# Mutating a minibinder against a Chlorobaculum nucleotidyl transferase domain

The target was a polymerase nucleotidyl transferase domain-containing protein from Chlorobaculum.

Target sequence: MNIEDHLDKLNEACKRFNIRRLYLVGSFASGKNTEKSDVDFLVSFNDLSTDGIADRYFGFLDFLKEELHEDVDLIEESAIKNPFFRNSINRNRKLIYG

Starting 82-residue minibinder: SDKEVMEAVDEVEELIEAFKEEAEEFSEEDLEELAELIKELLEENGFVGHIRIKDGRLTILFIDKNGKLAAILKAKFKMKKQ

Modelled complex:
């Protein structure tokens, strides 16, 4: 899977789900992915949306799995409480939208 | 507050661990029961829980009193064969 082949649809979906920012993170961002690697994303949502955040989270997660045909781990920025994990994830992130 | 969120996360994690100790394999009905227990626990702690069960995985969204996503927990279960 090559993320560059999906950028147009990813950007269109980010607008549809009212996403503030999307990063590719983890092994796919660093280029150390294997055939069994999940595709990891870091997302933040705009707070001013009238749509429920749960519906946007699960809907966007479903979109990612269908578009990429991969297992996806969708990490939400405000839900990260462990500072060591936050630092790790920020080291090799690639901006997709925002 | 972050302290209240982490306390709720800890309680839900303890409930999940206790539930996992009761069997090696689980049915969809078992996971639905667990999801209801988690929702009740979150309500007791001042949160709204949104839980999705898919392919033996629970994804739990913790929504705080301001309507914001405060935490996400994920748990994976070995499912009984049909």
């Amino acid at each position: 899977m090559n993320i560059e082949d999906h950028l147009d649809k990813l950007n269109e979906a980010c607008k549809r789900f009212n996403i503030r920012r999307l990063y590719l993170v983890g092994s796919f961002a660093s280029g150390k992915n294997t055939e069994k690697s999940d595709v990891d994303f870091l997302v933040s949502f705009n707070d001013l949306s009238t749509d429920g955040i749960a519906d946007r989270y699960f809907g966007f997660l479903d979109f990612l799995k269908e578009e990429l045909h991969e297992d996806v781990d969708l990490i939400e920025e405000s839900a990260i409480k462990n500072p060591f994990f936050r630092n790790s994830i920020n080291r090799n992130r690639k901006l997709i939208y925002g | 507050s972050d302290k209240e969120v982490m306390e709720a996360v800890d309680e839900v994690e303890e409930l999940i661990e206790a539930f996992k100790e009761e069997a090696e394999e689980f049915s969809e009905e078992d996971l639905e029961e667990l999801a209801e227990l988690i929702k009740e626990l979150l309500e007791e702690n001042g949160f709204v829980g949104h839980i999705r069960i898919k392919d033996g995985r629970l994804t739990i969204l913790f929504i705080d009193k301001n309507g914001k996503l405060a935490a996400i927990l994920k748990a994976k279960f070995k499912m009984k064969k049909q």

All structures and binding outcomes here were computed, and none was measured.

The binder began with its three strands against a largely helical target surface. Binder Leu61 lay against target Ala54, Tyr57 and Phe58, with binder His50, Arg52, Thr59, Leu69 and Ile72 making nonpolar contacts around it. Salt bridges joined binder Arg52 and Lys54 to target Asp62, binder Lys68 to target Asp47, binder Lys74 to target Asp73, and binder Asp2 to target Lys81.

A script chose the mutations, applying each set to the best binder so far, called the working design.

## 1. R52Y, R57L, K68R

This mutant was predicted to bind worse than the starting design. On strand 1, Tyr52 kept the contact with target Phe58 but replaced the salt bridge to target Asp62 with a hydrogen bond, and binder Lys54 lost its bridge too. In the loop, position 68 exchanged its pairing with target Asp47 for contact with target Leu48, while Leu57 made no lasting contact. The combined loss of charge pairs may explain the decline.

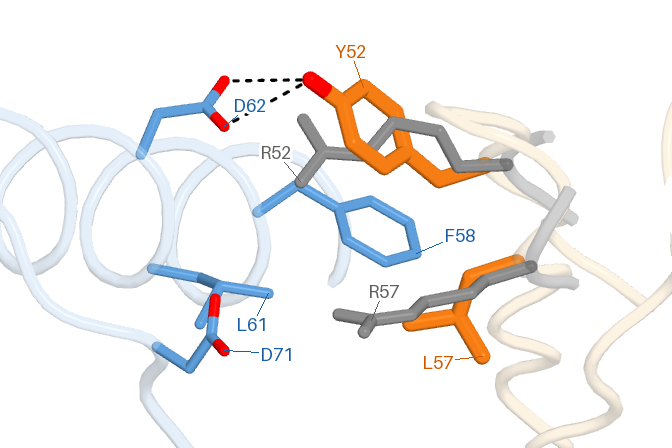
R52Y and R57L near target Phe58, Asp62 and Asp71, with old side chains gray, new ones orange and target residues blue. Only one of the repeated predictions is pictured each time, with dashes for its possible hydrogen bonds; only those that persist from model to model count as bonds in the text.

## 2. R52N, K54Y, K68I

Predicted binding after these mutations was weaker than the working design's. Asn52 still met target Phe58, but Tyr54 and Ile68 only grazed the target. All three replacements were neutral, removing the salt bridges to target Asp62 and Asp47 with little apparent compensation.

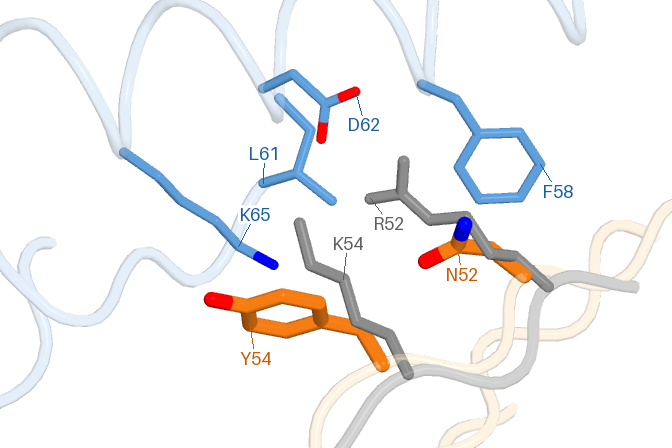
R52N and K54Y near target Phe58, Asp62 and Lys65.

## 3. R57Q, L61Q, I72L

Under these mutations, modelled affinity fell sharply. No reliable complex emerged, so the new contacts were unknown. Leu61 on strand 2 and Ile72 on strand 3 had both rested on target Tyr57. A polar glutamine in that hydrophobic center was a plausible cause, though it was not tested alone.

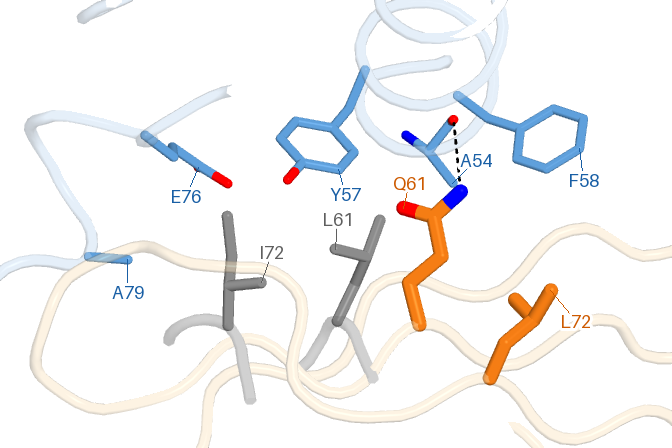
L61Q and I72L near target Ala54, Tyr57, Phe58 and Ala79.

## 4. D2W, H50L, I63W

Together, these greatly impaired predicted binding. Leu50 added contact with target Phe58, and Trp63 reached target Thr50 and Ile53. However, Trp2 gave up the salt bridge to target Lys81, binder Leu69 lost its backbone hydrogen bond to target Ser78, and binder Ile72 left target Ala79. Added bulk may have shifted the sheet, at a cost that new polar contacts from binder Arg57 and Lys74 did not offset.

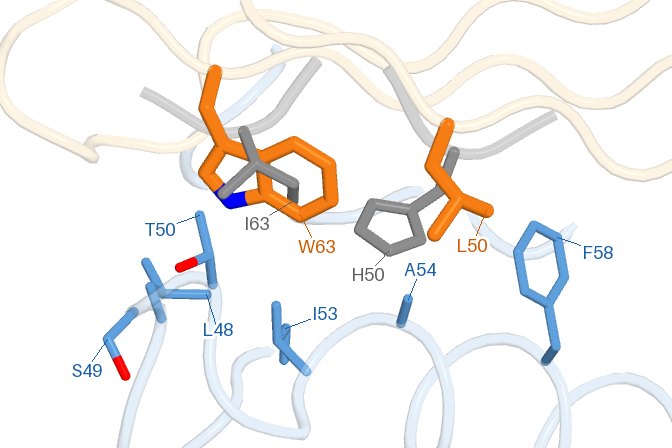
I63W and H50L near target Thr50, Ile53, Ala54 and Phe58.

## 5. T59I

The binder bearing T59I was predicted to engage the target more tightly, and it became the working design. This strand 2 position touched target Phe58 both before and after. Isoleucine keeps threonine's branched shape but is larger and lacks the hydroxyl, probably making it a better partner for an aromatic ring. The gain came even though binder Lys54 lost its bridge to target Asp62.

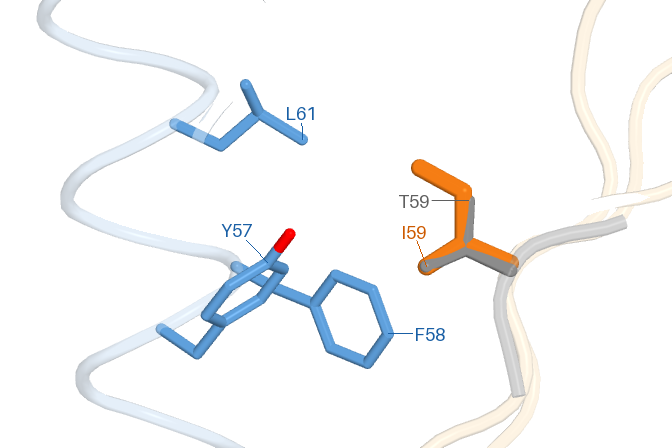
T59I near target Tyr57, Phe58 and Leu61.

## 6. H50K, R52Q, A71Y

This mutant was also predicted to bind better, and all three mutations were carried forward. Lys50 stayed against target Ala54, and Gln52 kept target Phe58 while turning the salt bridge with target Asp62 into a hydrogen bond. On strand 3, Ala71 had only brushed target Ala79, whereas Tyr71 lay against target Lys81, whose long side chain can support a ring. Binder Ile63 also settled onto target Ile53. No single mutation could be credited.

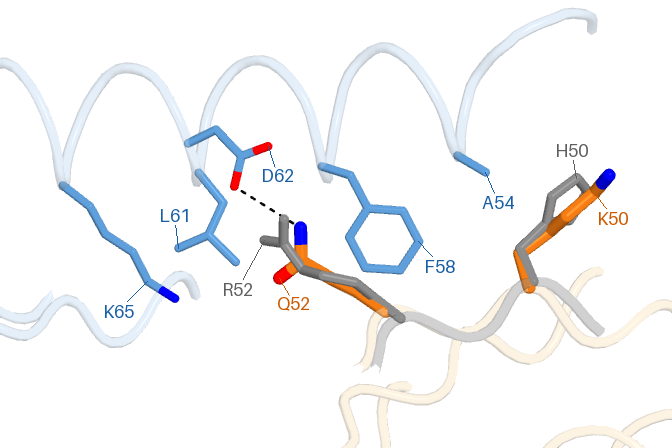
R52Q and H50K near target Ala54, Phe58 and Asp62.

## 7. Q52V

Computed binding after Q52V was worse than the working design's. Valine still touched target Phe58 but could not hydrogen-bond to target Asp62. This suggested that glutamine's reach and polar tip were useful where the hydrophobic patch met an acidic residue.

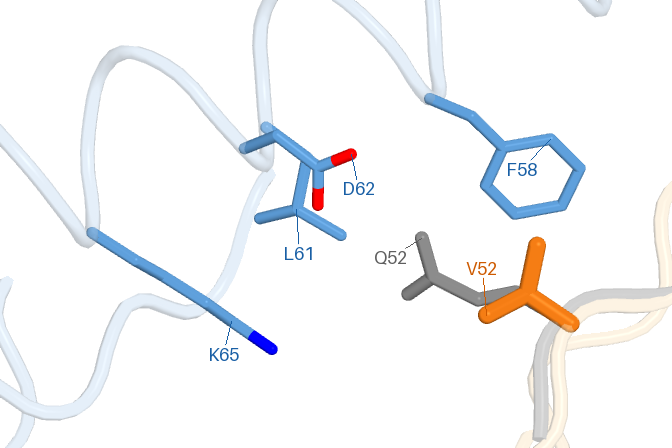
Q52V near target Phe58 and Asp62.

## 8. I51L, G67K, I72Y

With these mutations, predicted affinity dropped steeply. Tyr72 left the isoleucine's place against target Tyr57 and Ala79, instead hydrogen-bonding to target Asp73 and touching target Ile75. Lys67 reached target Thr50, binder Ile63 lost target Ile53, and Leu51 stayed marginal. The ring may have been too large for its site, although replacing a flexible loop glycine could also have contributed.

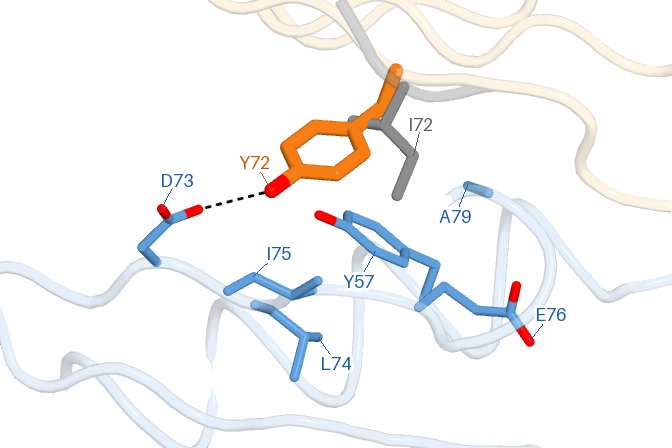
I72Y near target Tyr57, Asp73, Ile75 and Ala79.

## 9. K74M

Introduced alone, K74M severely impaired modelled binding. Lys74 on strand 3 had formed a salt bridge with target Asp73, whereas methionine, similar in length but uncharged, found no lasting partner. The charge pair therefore appeared to be a major anchor.

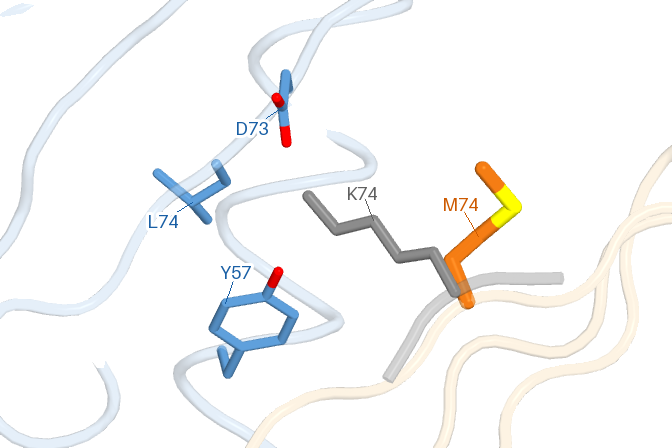
K74M near target Tyr57, Asp73 and Leu74.

## 10. L61F, L69F

This double mutant was predicted to engage the target far less tightly, and it could not be placed with confidence. Leu61 had fitted against target Ala54, Tyr57 and Phe58, and Leu69 against target Glu76. Both replacements remained hydrophobic, pointing to size or shape as the likely difficulty.

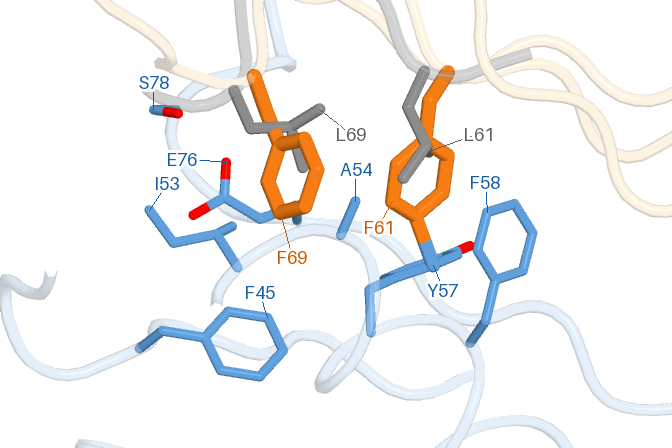
L69F and L61F near target Ala54, Tyr57, Phe58 and Glu76.

## 11. I51M, N66Q

Predicted binding was about the same, and the working design was retained. Like the isoleucine, Met51 only skimmed target Phe58, and neither amide at loop position 66 held a target contact. Binder Arg57 gained a salt bridge to target Asp71 and binder Lys74 a hydrogen bond to the backbone of target Leu74, without evident benefit.

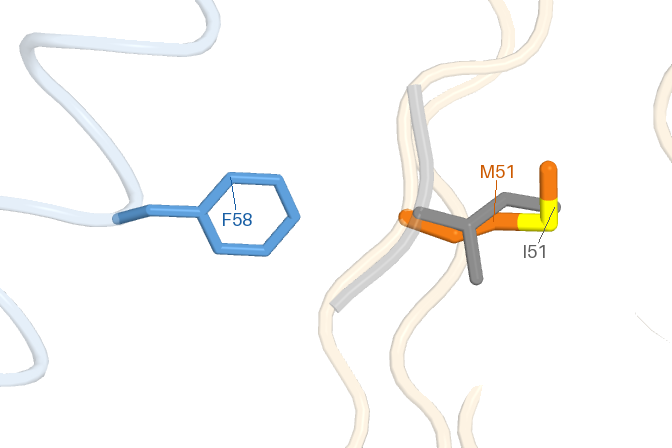
I51M near target Phe58.

## 12. I59T, I72T

Computed binding after this pair fell below the working design's. Thr59 still touched target Phe58 but undid the earlier favorable mutation. Thr72 kept target Tyr57 and lost target Ala79, while binder Leu69 gained contact with target Tyr57. The smaller, more polar side chains probably covered the patch less well, though the reversion alone might explain the decline.

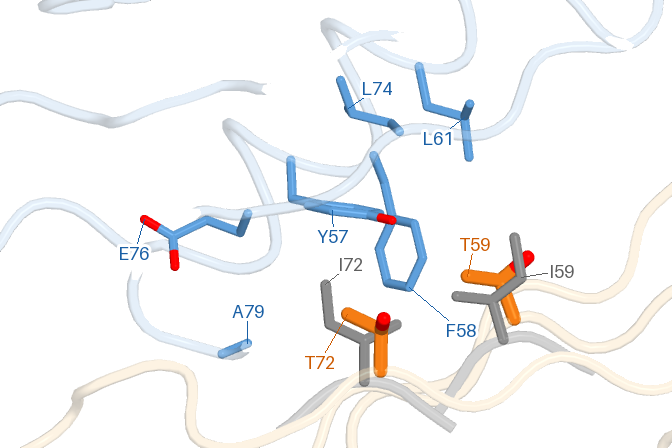
I72T and I59T near target Tyr57, Phe58 and Ala79.

## 13. R57A

Under R57A, predicted affinity hardly moved, and the mutation was not kept. Arg57 on strand 2 had only fleeting contact with target Asp71, and alanine had no persistent partner. Unlike Lys74, this positive residue seemed dispensable.

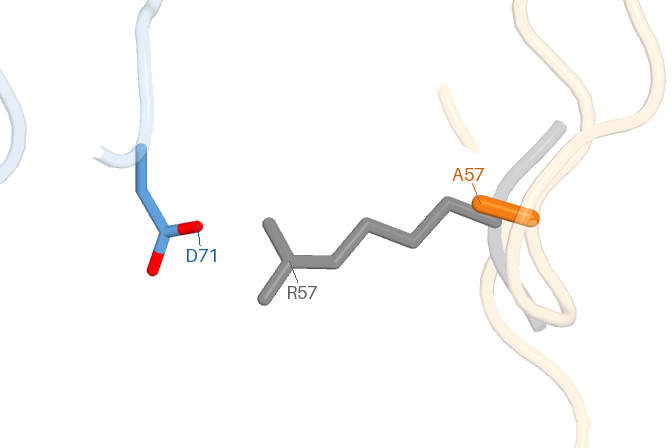
R57A near target Asp71.

## 14. L61Y, I63K

These strand 2 mutations greatly weakened predicted binding and left no dependable binding arrangement. Tyrosine brought a large ring to the leucine's central site, while lysine put a charge where Ile63 had met target Ile53. Either could have disrupted this nonpolar surface.

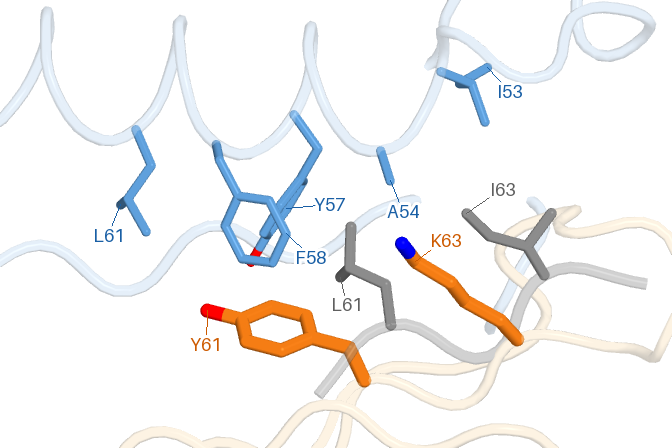
L61Y and I63K near target Ile53, Ala54, Tyr57 and Phe58.

## 15. D2W, N66Q, K74R

The binder bearing these mutations was expected to hold the target less tightly. Arg74 preserved the bridge to target Asp73 and added a hydrogen bond to the backbone of target Leu74, while Gln66 remained unengaged. On helix 1, Trp2 rested against target Lys81 but could not pair with its charge as aspartate had. That loss was a plausible cause, though a cost from arginine could not be excluded.

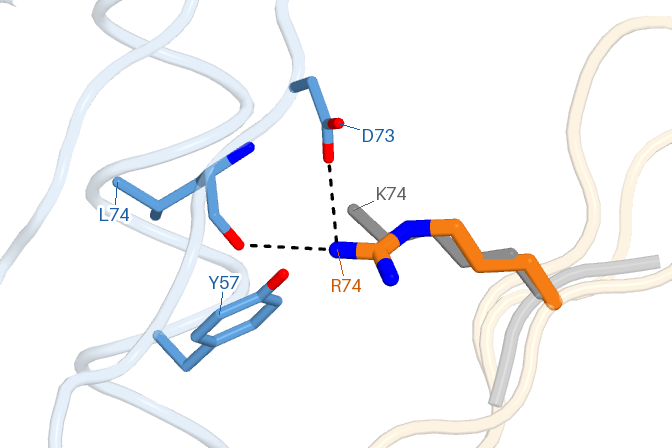
K74R near target Tyr57, Asp73 and Leu74.

## 16. L69I, A70Q

This mutant was predicted to bind better and became the working design. Where Leu69 had touched target Glu76, Ile69 met target Ile53 and Tyr57, more natural partners for a hydrocarbon side chain, and it kept the backbone hydrogen bond to target Ser78. Gln70 retained the backbone bond to target Lys81 and added a hydrogen bond to the same residue. Either mutation, or both, could have supplied the gain.

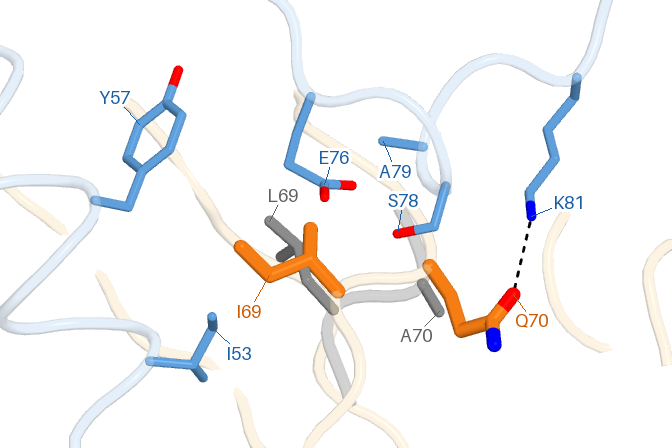
L69I and A70Q near target Ile53, Tyr57, Ser78 and Lys81.

## 17. Q52V, I59L, L61Y

Modelled binding was far worse than the working design's, with no trustworthy structure of the complex. All three original residues had touched target Phe58. Q52V had already been unfavorable alone, and another replacement of Leu61 had coincided with an uncertain placement, so little could be concluded about Leu59.

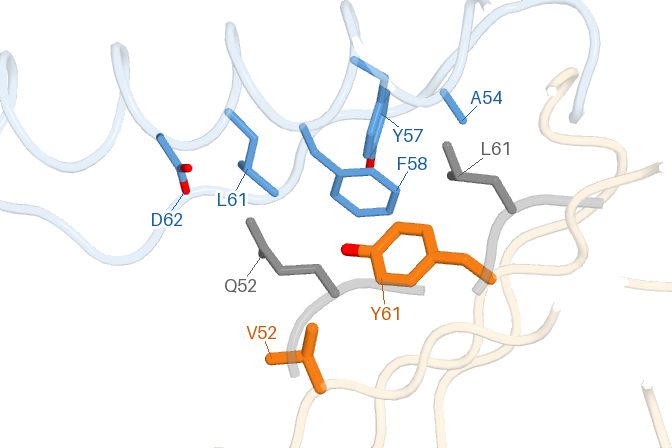
L61Y and Q52V near target Ala54, Tyr57, Phe58 and Asp62.

## 18. Q52F, Q70W, K74R

Under these mutations, predicted affinity fell markedly. The binder sat differently: Phe52 met target Ala54 instead of Phe58 and Asp62, and Trp70 only skimmed target Ser78 and Lys81, without glutamine's hydrogen bonds. Arg74 still paired with target Asp73. Exchanging the glutamines for bulky aromatics may have unseated the sheet.

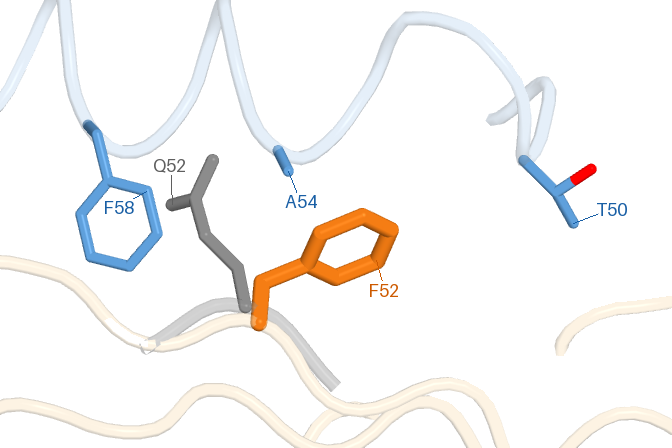
Q52F near target Thr50, Ala54 and Phe58, with the old binder laid onto the new pose.

## 19. I51L, I59L, I69D

This combination strongly impaired predicted binding, and the binder's position could not be resolved reliably. Aspartate introduced a negative charge where Ile69 had covered target Ile53 and Tyr57, near the acidic target Glu76. That seemed the likeliest problem, but the leucines, including one at the contact between position 59 and target Phe58, were not tested separately.

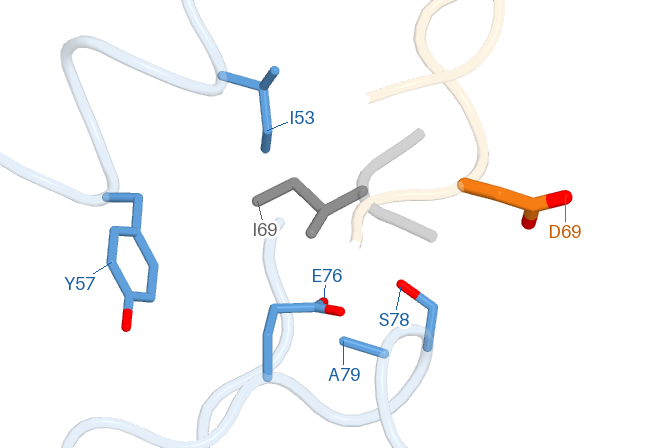
I69D near target Ile53, Tyr57 and Glu76, with the mutant laid onto the earlier design's pose.

## The final design

Mutant 16 was the best overall, carrying H50K, R52Q, T59I, L69I, A70Q and A71Y. It was predicted to bind far better than the starting design, with a confidently modelled interface in which binder Lys54 again paired with target Asp62.

Final sequence: SDKEVMEAVDEVEELIEAFKEEAEEFSEEDLEELAELIKELLEENGFVGKIQIKDGRLIILFIDKNGKIQYILKAKFKMKKQ

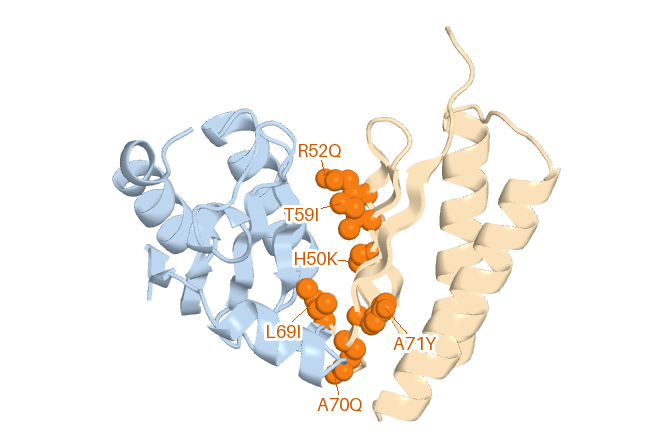
The whole final complex, with the target pale blue, the binder pale orange and side chains that differ from the start as orange spheres.

## What this target wants from a binder

The predictions favored medium-sized aliphatic side chains over target Ile53, Ala54, Tyr57, Phe58 and Ala79, supplied by binder Ile59, Leu61, Ile63, Ile69 and Ile72. Isoleucine's advantage over threonine at 59 was shown in isolation. Every mutant that replaced Leu61 lost a reliable placement, although each also carried other mutations.

Around that center, the predictions favored specific polar partners. The clearest were binder Lys74 for target Asp73 and binder Gln52 for target Asp62 and Phe58. The best design also surrounded target Lys81 with binder Asp2, Met6, Gln70 and Tyr71, whose separate contributions remained uncertain. Binder positions 51, 57 and 66 appeared more tolerant.

On this evidence, a design should avoid removing the charge at 74 or the polar tip at 52, and should be wary of large aromatics or polar and charged side chains at 61, 63, 69 and 72.